# A Helical Minibinder for a Pseudoalteromonas Chemotaxis Protein

Our target is a chemotaxis protein from Pseudoalteromonas, or possibly one domain of it. The site is mostly helical, a hydrophobic stretch bordered by polar and charged side chains, and our 64-residue binder lays two helices along it.

Here is the target: MNEIDSFCFRQESERLMKLCMAQMQLSLQQSDKEVEKLTSSFQELANICPQLETTIKQLNLTEHIEIDALHEKMRQQVNQSIVAFQFYDRLSQQLNHVINNLELLSQLTQDNTNLADESKWLELRTHVLKSYSMESEHLIFQAIMAGKDVPEAIQLQQTSSQPNDDIELF

And here is the starting binder: MKREALRRVRRILRKLRIIDRAFEKLIRRFKGDEEVAKGYKEAQKSSRALLRLMKRIERKLEAL

A model of the two together, with the target as the first chain:
Amino acid sequence: MNEIDSFCFRQESERLMKLCMAQMQLSLQQSDKEVEKLTSSFQELANICPQLETTIKQLNLTEHIEIDALHEKMRQQVNQSIVAFQFYDRLSQQLNHVINNLELLSQLTQDNTNLADESKWLELRTHVLKSYSMESEHLIFQAIMAGKDVPEAIQLQQTSSQPNDDIELF
Amino acid sequence: MKREALRRVRRILRKLRIIDRAFEKLIRRFKGDEEVAKGYKEAQKSSRALLRLMKRIERKLEAL
């Protein structure tokens, strides 16, 4: 059967939504792997470097002095990497919320009886709101539900955002 | 002592190469977010400084 003979806007929209969700999930999985590699490798370096410093000092090599200075720099780098992980972690959380919302929308739109059912759309809105854990997500949700367009909602979030989100550091 | 130190240096070198590749992938993925990409770039710069020090230590240990 030729796909041109079976065109359906609803079906093509579903396929595109699923493709977008899959592409976002692949991106998140790949990024998670790289962040895990960083965390594991920096923890191993923090364990090995003091041992190497001791051995180099016992061998009367002056590089033990540079190891000590670099060990402290490594502590700072591990801290920077943890901050980068936390920014990445926040982004991943936001993208996962988008993926879940797209999945719920795809499920809702598969059945024509749902499309006109106001209670089903209210359930979706309630679920979406309950899943949000970030203030920025709540601000954008409220703006969009009040009828603002996307650029306006983002602008409102940016003007009301304060750098008071505390990410714990070493 | 020399053999053990060389093993540790080579283990650190292997980890630093893994770290550098991870940073390159993350920097490339976040090209559109200057703040995130900058953080990974600064961390990569420091990681490469440590890699150069480890290579120097390796050469000195091999000369012993």
């Amino acid at each position: 059967m030729n796909e041109i003979d079976s065109f359906c806007f609803r079906q093509e929209s579903e396929r595109l939504m699923k493709l977008c969700m899959a592409q976002m999930q692949l991106s998140l999985q790949q990024s998670d792997k790289e962040v895990e590699k960083l965390t594991s490798s920096f923890q191993e370096l923090a364990n090995i470097c003091p041992q190497l410093e001791t051995t180099i000092k016992q061998l009367n090599l002056t590089e033990h002095i540079e190891i000590d200075a670099l060990h402290e720099k490594m502590r700072q780098q591990v801290n920077q990497s943890i901050v980068a992980f936390q920014f990445y972690d926040r982004l991943s959380q936001q993208l996962n919320h988008v993926i879940n919302n797209l999945e719920l929308l795809s499920q809702l739109t598969q059945d024509n009886t749902n499309l006109a059912d106001e209670s089903k759309w209210l359930e979706l809105r309630t679920h979406v709101l309950k899943s949000y854990s970030m203030e920025s997500e709540h601000l954008i949700f409220q703006a969009i539900m009040a009828g603002k367009d996307v650029p306006e909602a983002i602008q409102l979030q940016q003007t009301s955002s304060q750098p008071n989100d505390d990410i714990e550091l070493f | 002592m020399k053999r053990e130190a060389l093993r540790r240096v080579r283990r650190i070198l292997r980890k630093l190469r893994i770290i550098d590749r991870a940073f390159e992938k993350l920097i490339r993925r976040f090209k559109g977010d200057e703040e995130v990409a900058k953080g990974y770039k600064e961390a990569q710069k420091s990681s490469r400084a440590l890699l150069r020090l480890m290579k120097r230590i390796e050469r000195k240990l091999e000369a012993l």

Every structure and binding outcome here is computed, and none is measured. We compare each candidate with the best design so far, which we call the reference. Replacements are always in the binder.

## Along both helices

We begin with Ser46Thr and Met54Ala, and the predicted grip loosens. Ser46 hydrogen-bonds to target Gln77, and Met54 rests on target Leu52. Threonine's branching or alanine's shorter reach could be responsible, but the candidate has no reliable pose to inspect.

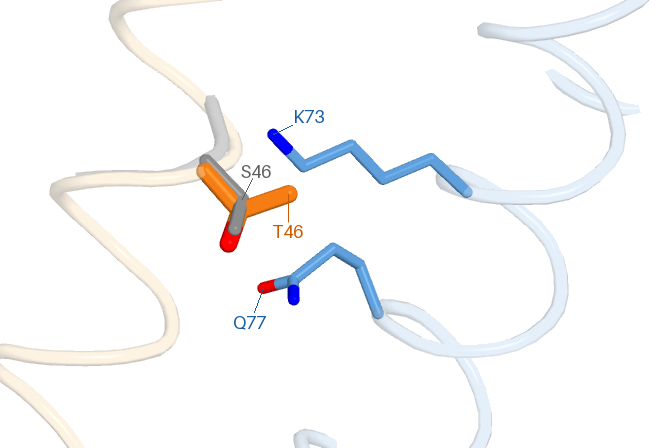
Ser46Thr near target Lys73 and Gln77, overlaid on the reference pose, with the old side chain gray, the new one orange and target residues blue. In every panel, a dashed line is a polar contact in that particular model; only those that persist from model to model count as bonds in the text.

With Ala22Leu and Met54Ala, predicted binding worsens sharply. Ala22 sits against target Leu38, where leucine may be too bulky. Again the pose is uncertain, and Met54 is shortened too.

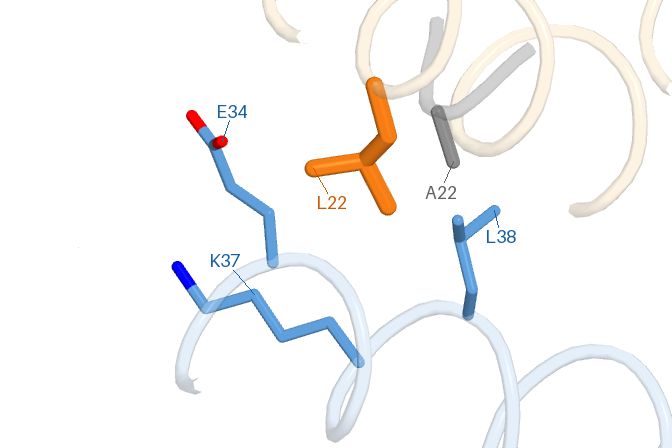
Ala22Leu beside target Glu34, Lys37 and Leu38.

According to the prediction, Phe23Tyr with Lys60Glu makes the binder worse at holding the target. Phe23 lies against target Leu38 and Phe42, and Lys60 forms a salt bridge with target Glu63. No dependable pose emerges, though a hydroxyl among hydrophobic groups and an acid facing an acid are both plausible costs.

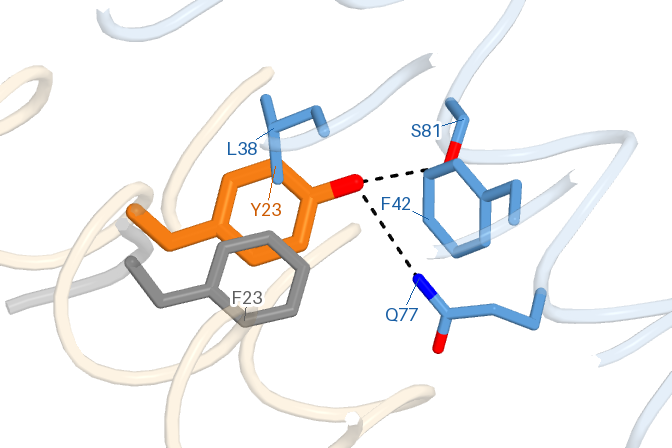
Phe23Tyr with target Leu38, Phe42, Gln77 and Ser81.

Our screen predicts that Ala43Gly with Leu50Trp leaves binding about unchanged. Position 43 only grazes the target either way. Tryptophan keeps leucine's contacts with target Leu70 and Met74 and adds Cys49 and Ile67, but binder Arg8 and Ser46 lose hydrogen bonds, perhaps cancelling the gain. We keep the reference.

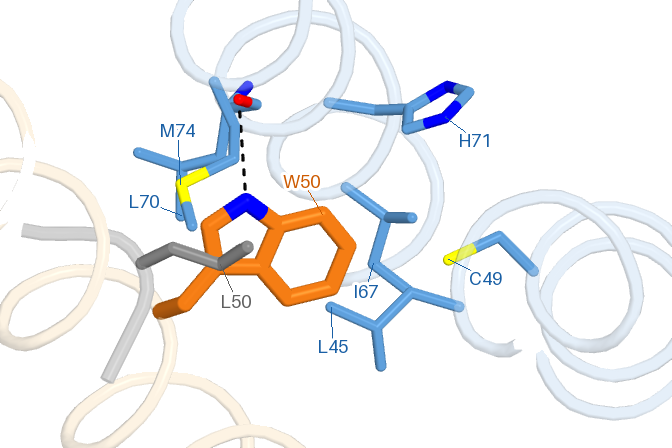
Leu50Trp among target Leu45, Cys49, Ile67, Leu70, His71 and Met74.

For Ile19Ala with Lys60Ala, computed binding is lower. Ile19 nestles among target Leu38, Ser41, Phe42 and Leu45, while Lys60 pairs with target Glu63. Neither alanine keeps a steady contact, and the binder settles into a different pose.

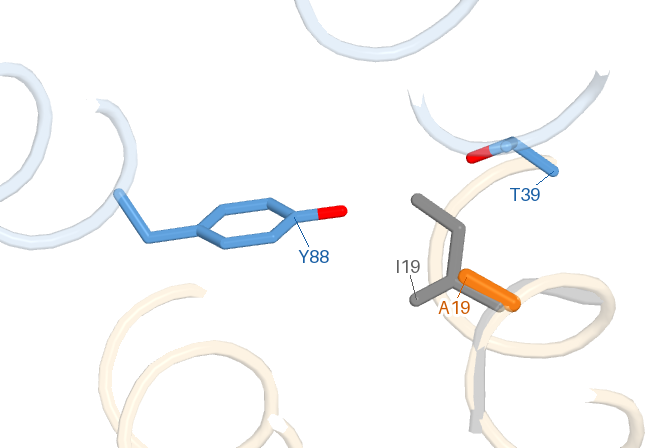
Ile19Ala near target Thr39 and Tyr88, with the old binder overlaid on the new pose.

With Ala22Ser and Leu64Ala, the modelled binder holds about as tightly. Serine trades alanine's contact with target Leu38 for a hydrogen bond to target Glu34. Leu64 only brushes target Leu61, so shortening it probably costs little. The reference stays.

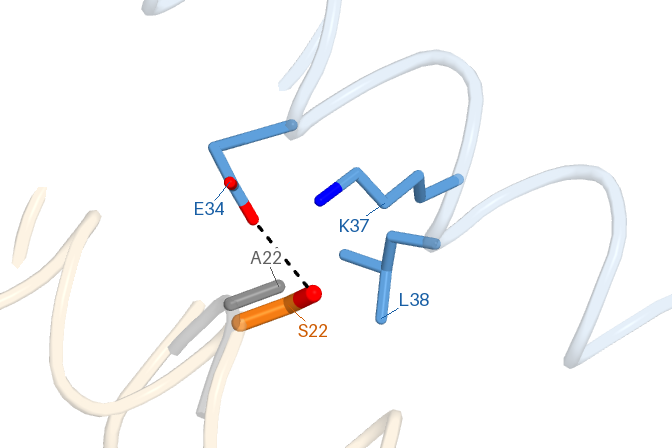
Ala22Ser beside target Glu34, Lys37 and Leu38.

Next come Ile19Asn and Ser47Ala, and predicted binding improves. Asparagine gives up target Phe42 and Leu45, but stays against Leu38 and hydrogen-bonds to Ser41. Ser47 has no steady partner, whereas alanine grazes target Met74 and generally favors a helix. Either could explain the gain, and both enter the reference.

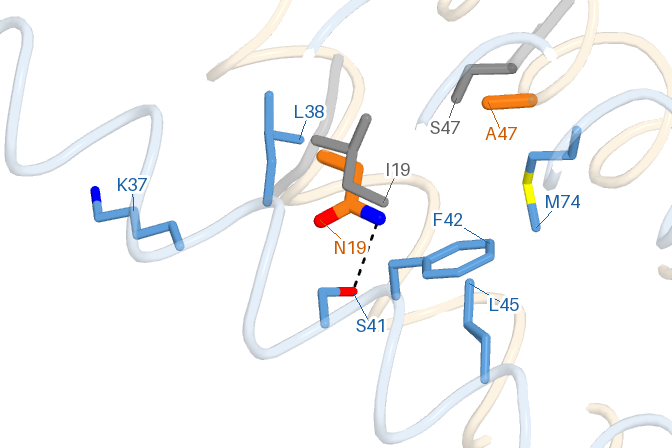
Ile19Asn and Ser47Ala with target Lys37, Leu38, Ser41, Phe42, Leu45 and Met74.

## The hydrophobic face and its borders

Met54Tyr, on its own, is predicted to make the binder worse at holding the target. Methionine touches target Leu52 and Ile67; tyrosine keeps Leu52 and hydrogen-bonds to target His71. Meanwhile binder Arg8, Ala49 and Leu61 lose packing, so the rigid ring may disturb the surrounding fit.

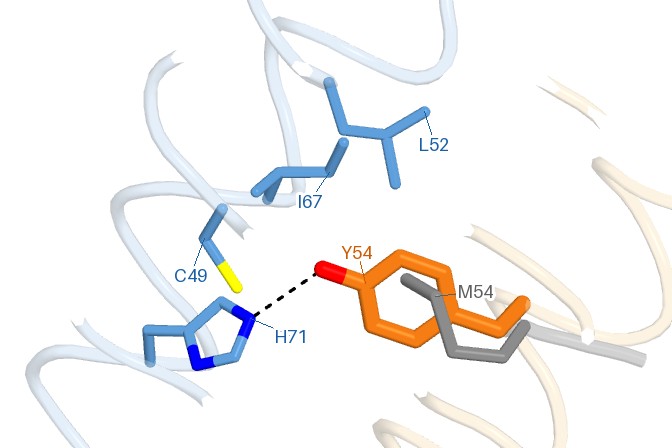
Met54Tyr among target Cys49, Leu52, Ile67 and His71.

Leu50Gln with Lys60Arg weakens binding greatly in our computation, leaving no trustworthy pose. Leu50 covers target Leu70 and Met74, a poor setting for a polar amide. Arginine keeps the charge that pairs with target Glu63, so glutamine is the likelier cause, though we cannot separate them.

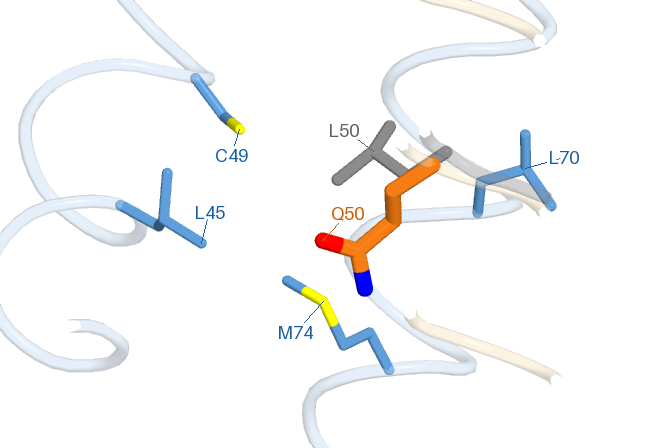
Leu50Gln, overlaid on the reference pose, with target Leu45, Cys49, Leu70 and Met74.

For Phe23Trp alone, predicted binding is far lower. Phenylalanine rests on target Leu38, and with tryptophan the binder cannot be placed reliably. The larger ring system probably lacks room.

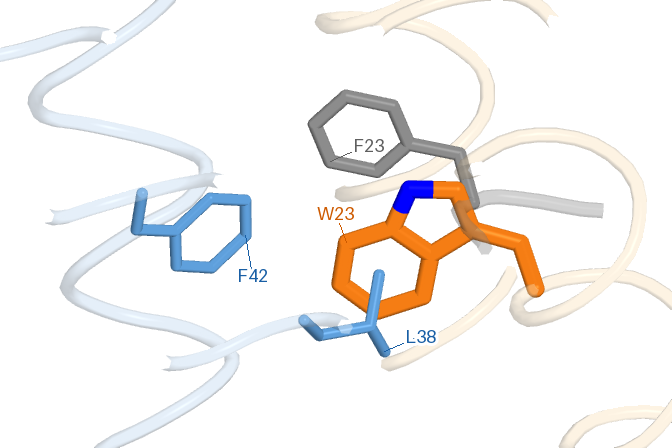
Phe23Trp beside target Leu38 and Phe42.

With Ala5Met and Gly39Asn, the modelled binder holds much less tightly and its pose becomes uncertain. Ala5 skims target Leu52, Thr55 and Leu59, and the backbone of Gly39 hydrogen-bonds to target Ser81. Bigger side chains could obstruct either close approach.

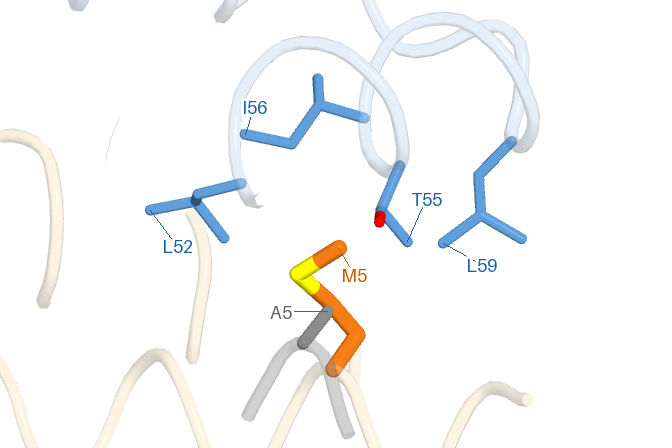
Ala5Met facing target Leu52, Thr55, Ile56 and Leu59.

Now Ala5Val by itself: predicted binding worsens steeply, again without a credible pose. Alanine's light contact with those same target residues need not mean spare room. Valine may crowd them, and it also suits a helix less well.

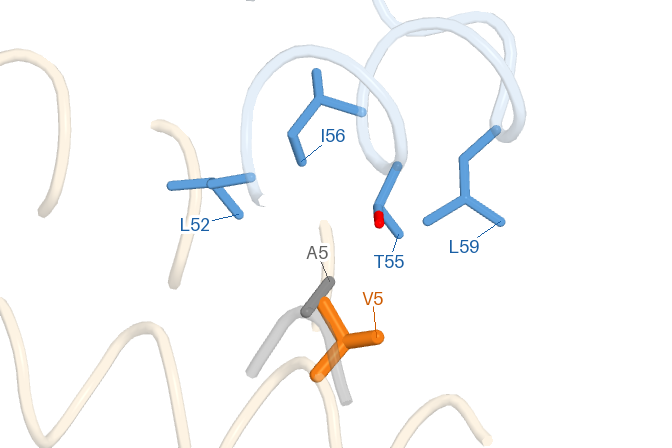
Ala5Val, overlaid on the reference pose, facing target Leu52, Thr55, Ile56 and Leu59.

According to the prediction, Leu53Tyr with Lys60His makes the binder far worse at holding on. Leu53 fits against target Glu63, Glu66, Ile67 and Leu70, where tyrosine may be too large. Histidine, mostly neutral, would probably weaken the salt bridge to target Glu63. With no dependable pose, both explanations remain tentative.

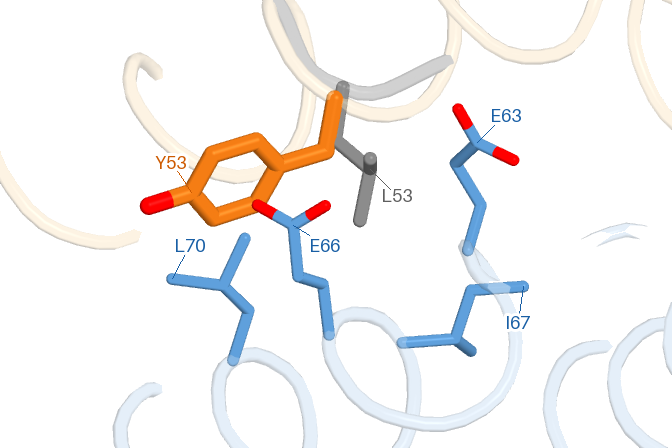
Leu53Tyr, overlaid on the reference pose, with target Glu63, Glu66, Ile67 and Leu70.

## Charged and aromatic positions

Our screen predicts that Arg8Lys with Lys15Leu strengthens binding. Lys8 retains arginine's packing against target Ile48, Gln51 and Leu52, without the hydrogen bond to Gln51. Leu15 gives up a salt bridge with target Glu44 but lies against Ser41, Glu44 and Leu45. Burying hydrophobic surface may outweigh an exposed charge pair, though neither replacement is tested alone. Both join the reference.

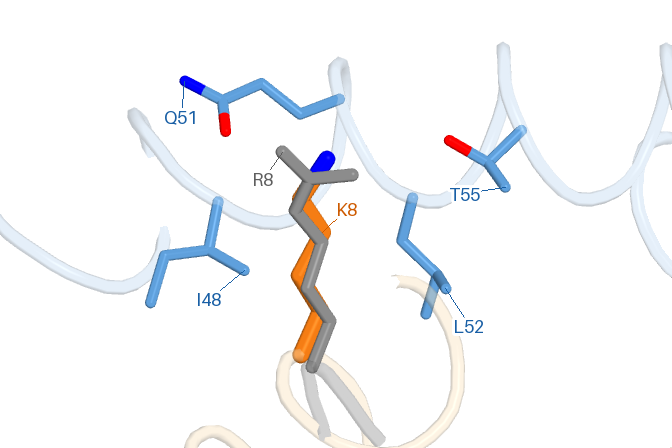
Arg8Lys beside target Ile48, Gln51, Leu52 and Thr55.

For Tyr40Phe, computed binding is higher. Tyrosine touches target Ala84, while phenylalanine also reaches Phe85 and Tyr88. Binder Asp33 and Val36 gain contact with target Leu91, although some packing farther along the second helix is lost. Removing the hydroxyl seems to let the ring settle into an aromatic patch, and this becomes the reference.

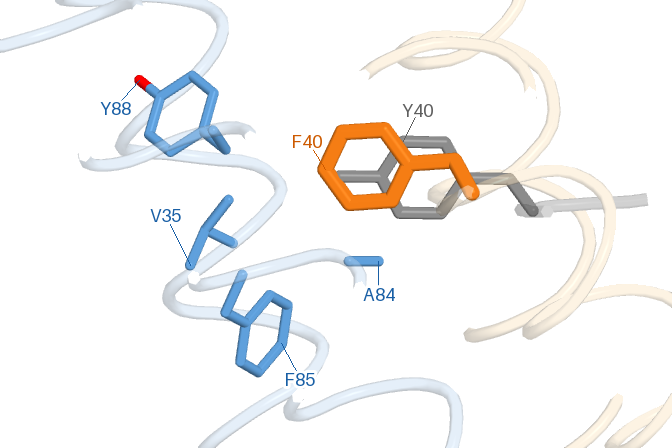
Tyr40Phe among target Val35, Ala84, Phe85 and Tyr88.

With Phe23Tyr and Met54Tyr, the modelled binder holds less tightly. Tyr23 keeps target Leu38 and adds Val78. Met54 by now only grazes the target, whereas Tyr54 meets target Leu52 and Ile67 and hydrogen-bonds to His71. Yet binder Phe30 and Asp33 lose target Leu91, so local gains may come at a distant cost.

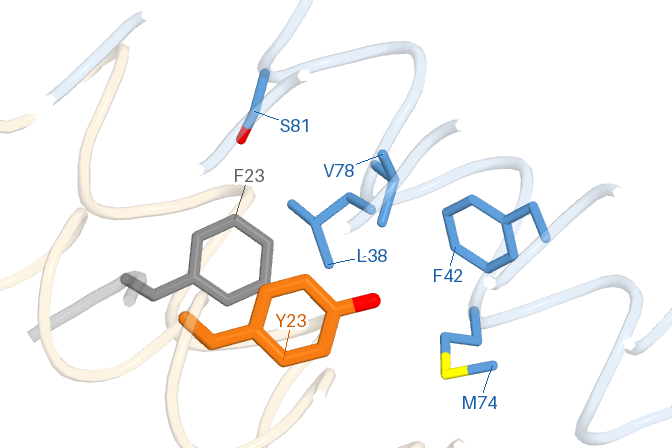
Phe23Tyr with target Leu38, Phe42, Met74, Val78 and Ser81.

Predicted binding with Lys25Arg and Met54Tyr worsens greatly. Arginine, like lysine, pairs with target Glu34 and sits near the like charge of target Lys37. Tyr54 rests on target Leu52, while binder Phe40 loses target Ala84 and Asp33 loses target Leu91. These modest shifts do not readily explain so large a drop.

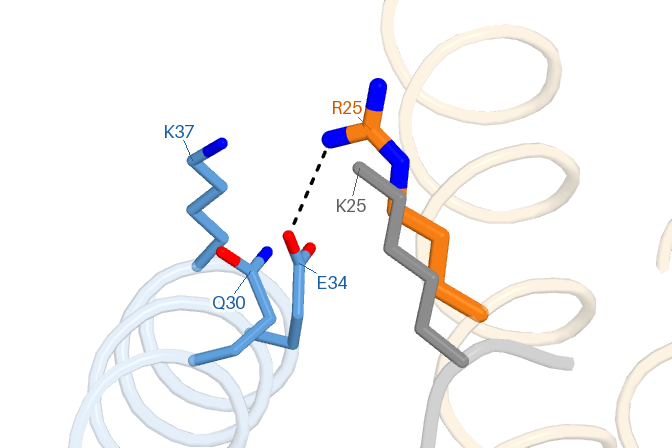
Lys25Arg near target Gln30, Glu34 and Lys37.

## The whole interface

The best design carries Arg8Lys, Lys15Leu, Ile19Asn, Tyr40Phe and Ser47Ala. It is predicted to bind far better than the start, with a confidently modelled interface.

Here is its sequence: MKREALRKVRRILRLLRINDRAFEKLIRRFKGDEEVAKGFKEAQKSARALLRLMKRIERKLEAL

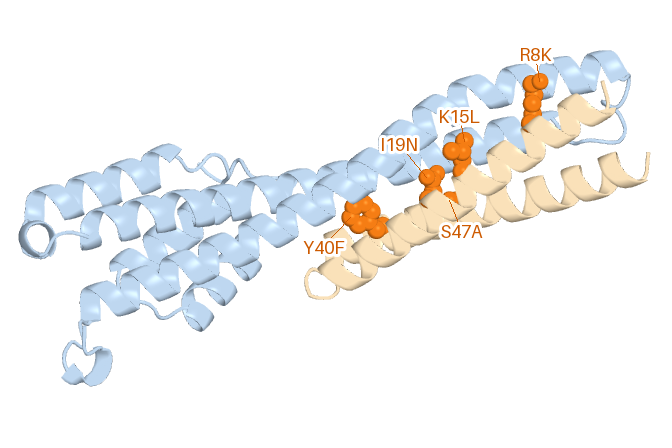
The final complex, with the target pale blue, the binder pale orange and side chains that differ from the start as orange spheres.

So what does this target want? Along the binder's first helix, the predictions favor hydrophobic Val9, Ile12 and Leu15 over target Leu45, Ile48 and Leu52, with Lys8 alongside. They favor Asn19 hydrogen-bonding to target Ser41, Phe23 on target Leu38, and a small residue at 22. Binder Arg11 and Lys25 supply salt bridges to target Glu44 and Glu34.

On the second helix, they favor phenylalanine at 40, the only gain isolated to a single replacement. With binder Phe30 and Val36, it covers the target patch running from Ala84 to Leu91. They also favor a hydrophobic residue at 50, alanine at 47 and leucine at 53. Lys60 looks worth keeping, though it is only ever changed alongside another position.

The predictions argue against enlarging Ala5, putting tryptophan at 23, or putting tyrosine at 54, and more tentatively against tyrosine at 23 or alanine at 54. Above all, they favor side chains that fit the available space, since a bigger residue with new contacts can still lower predicted binding.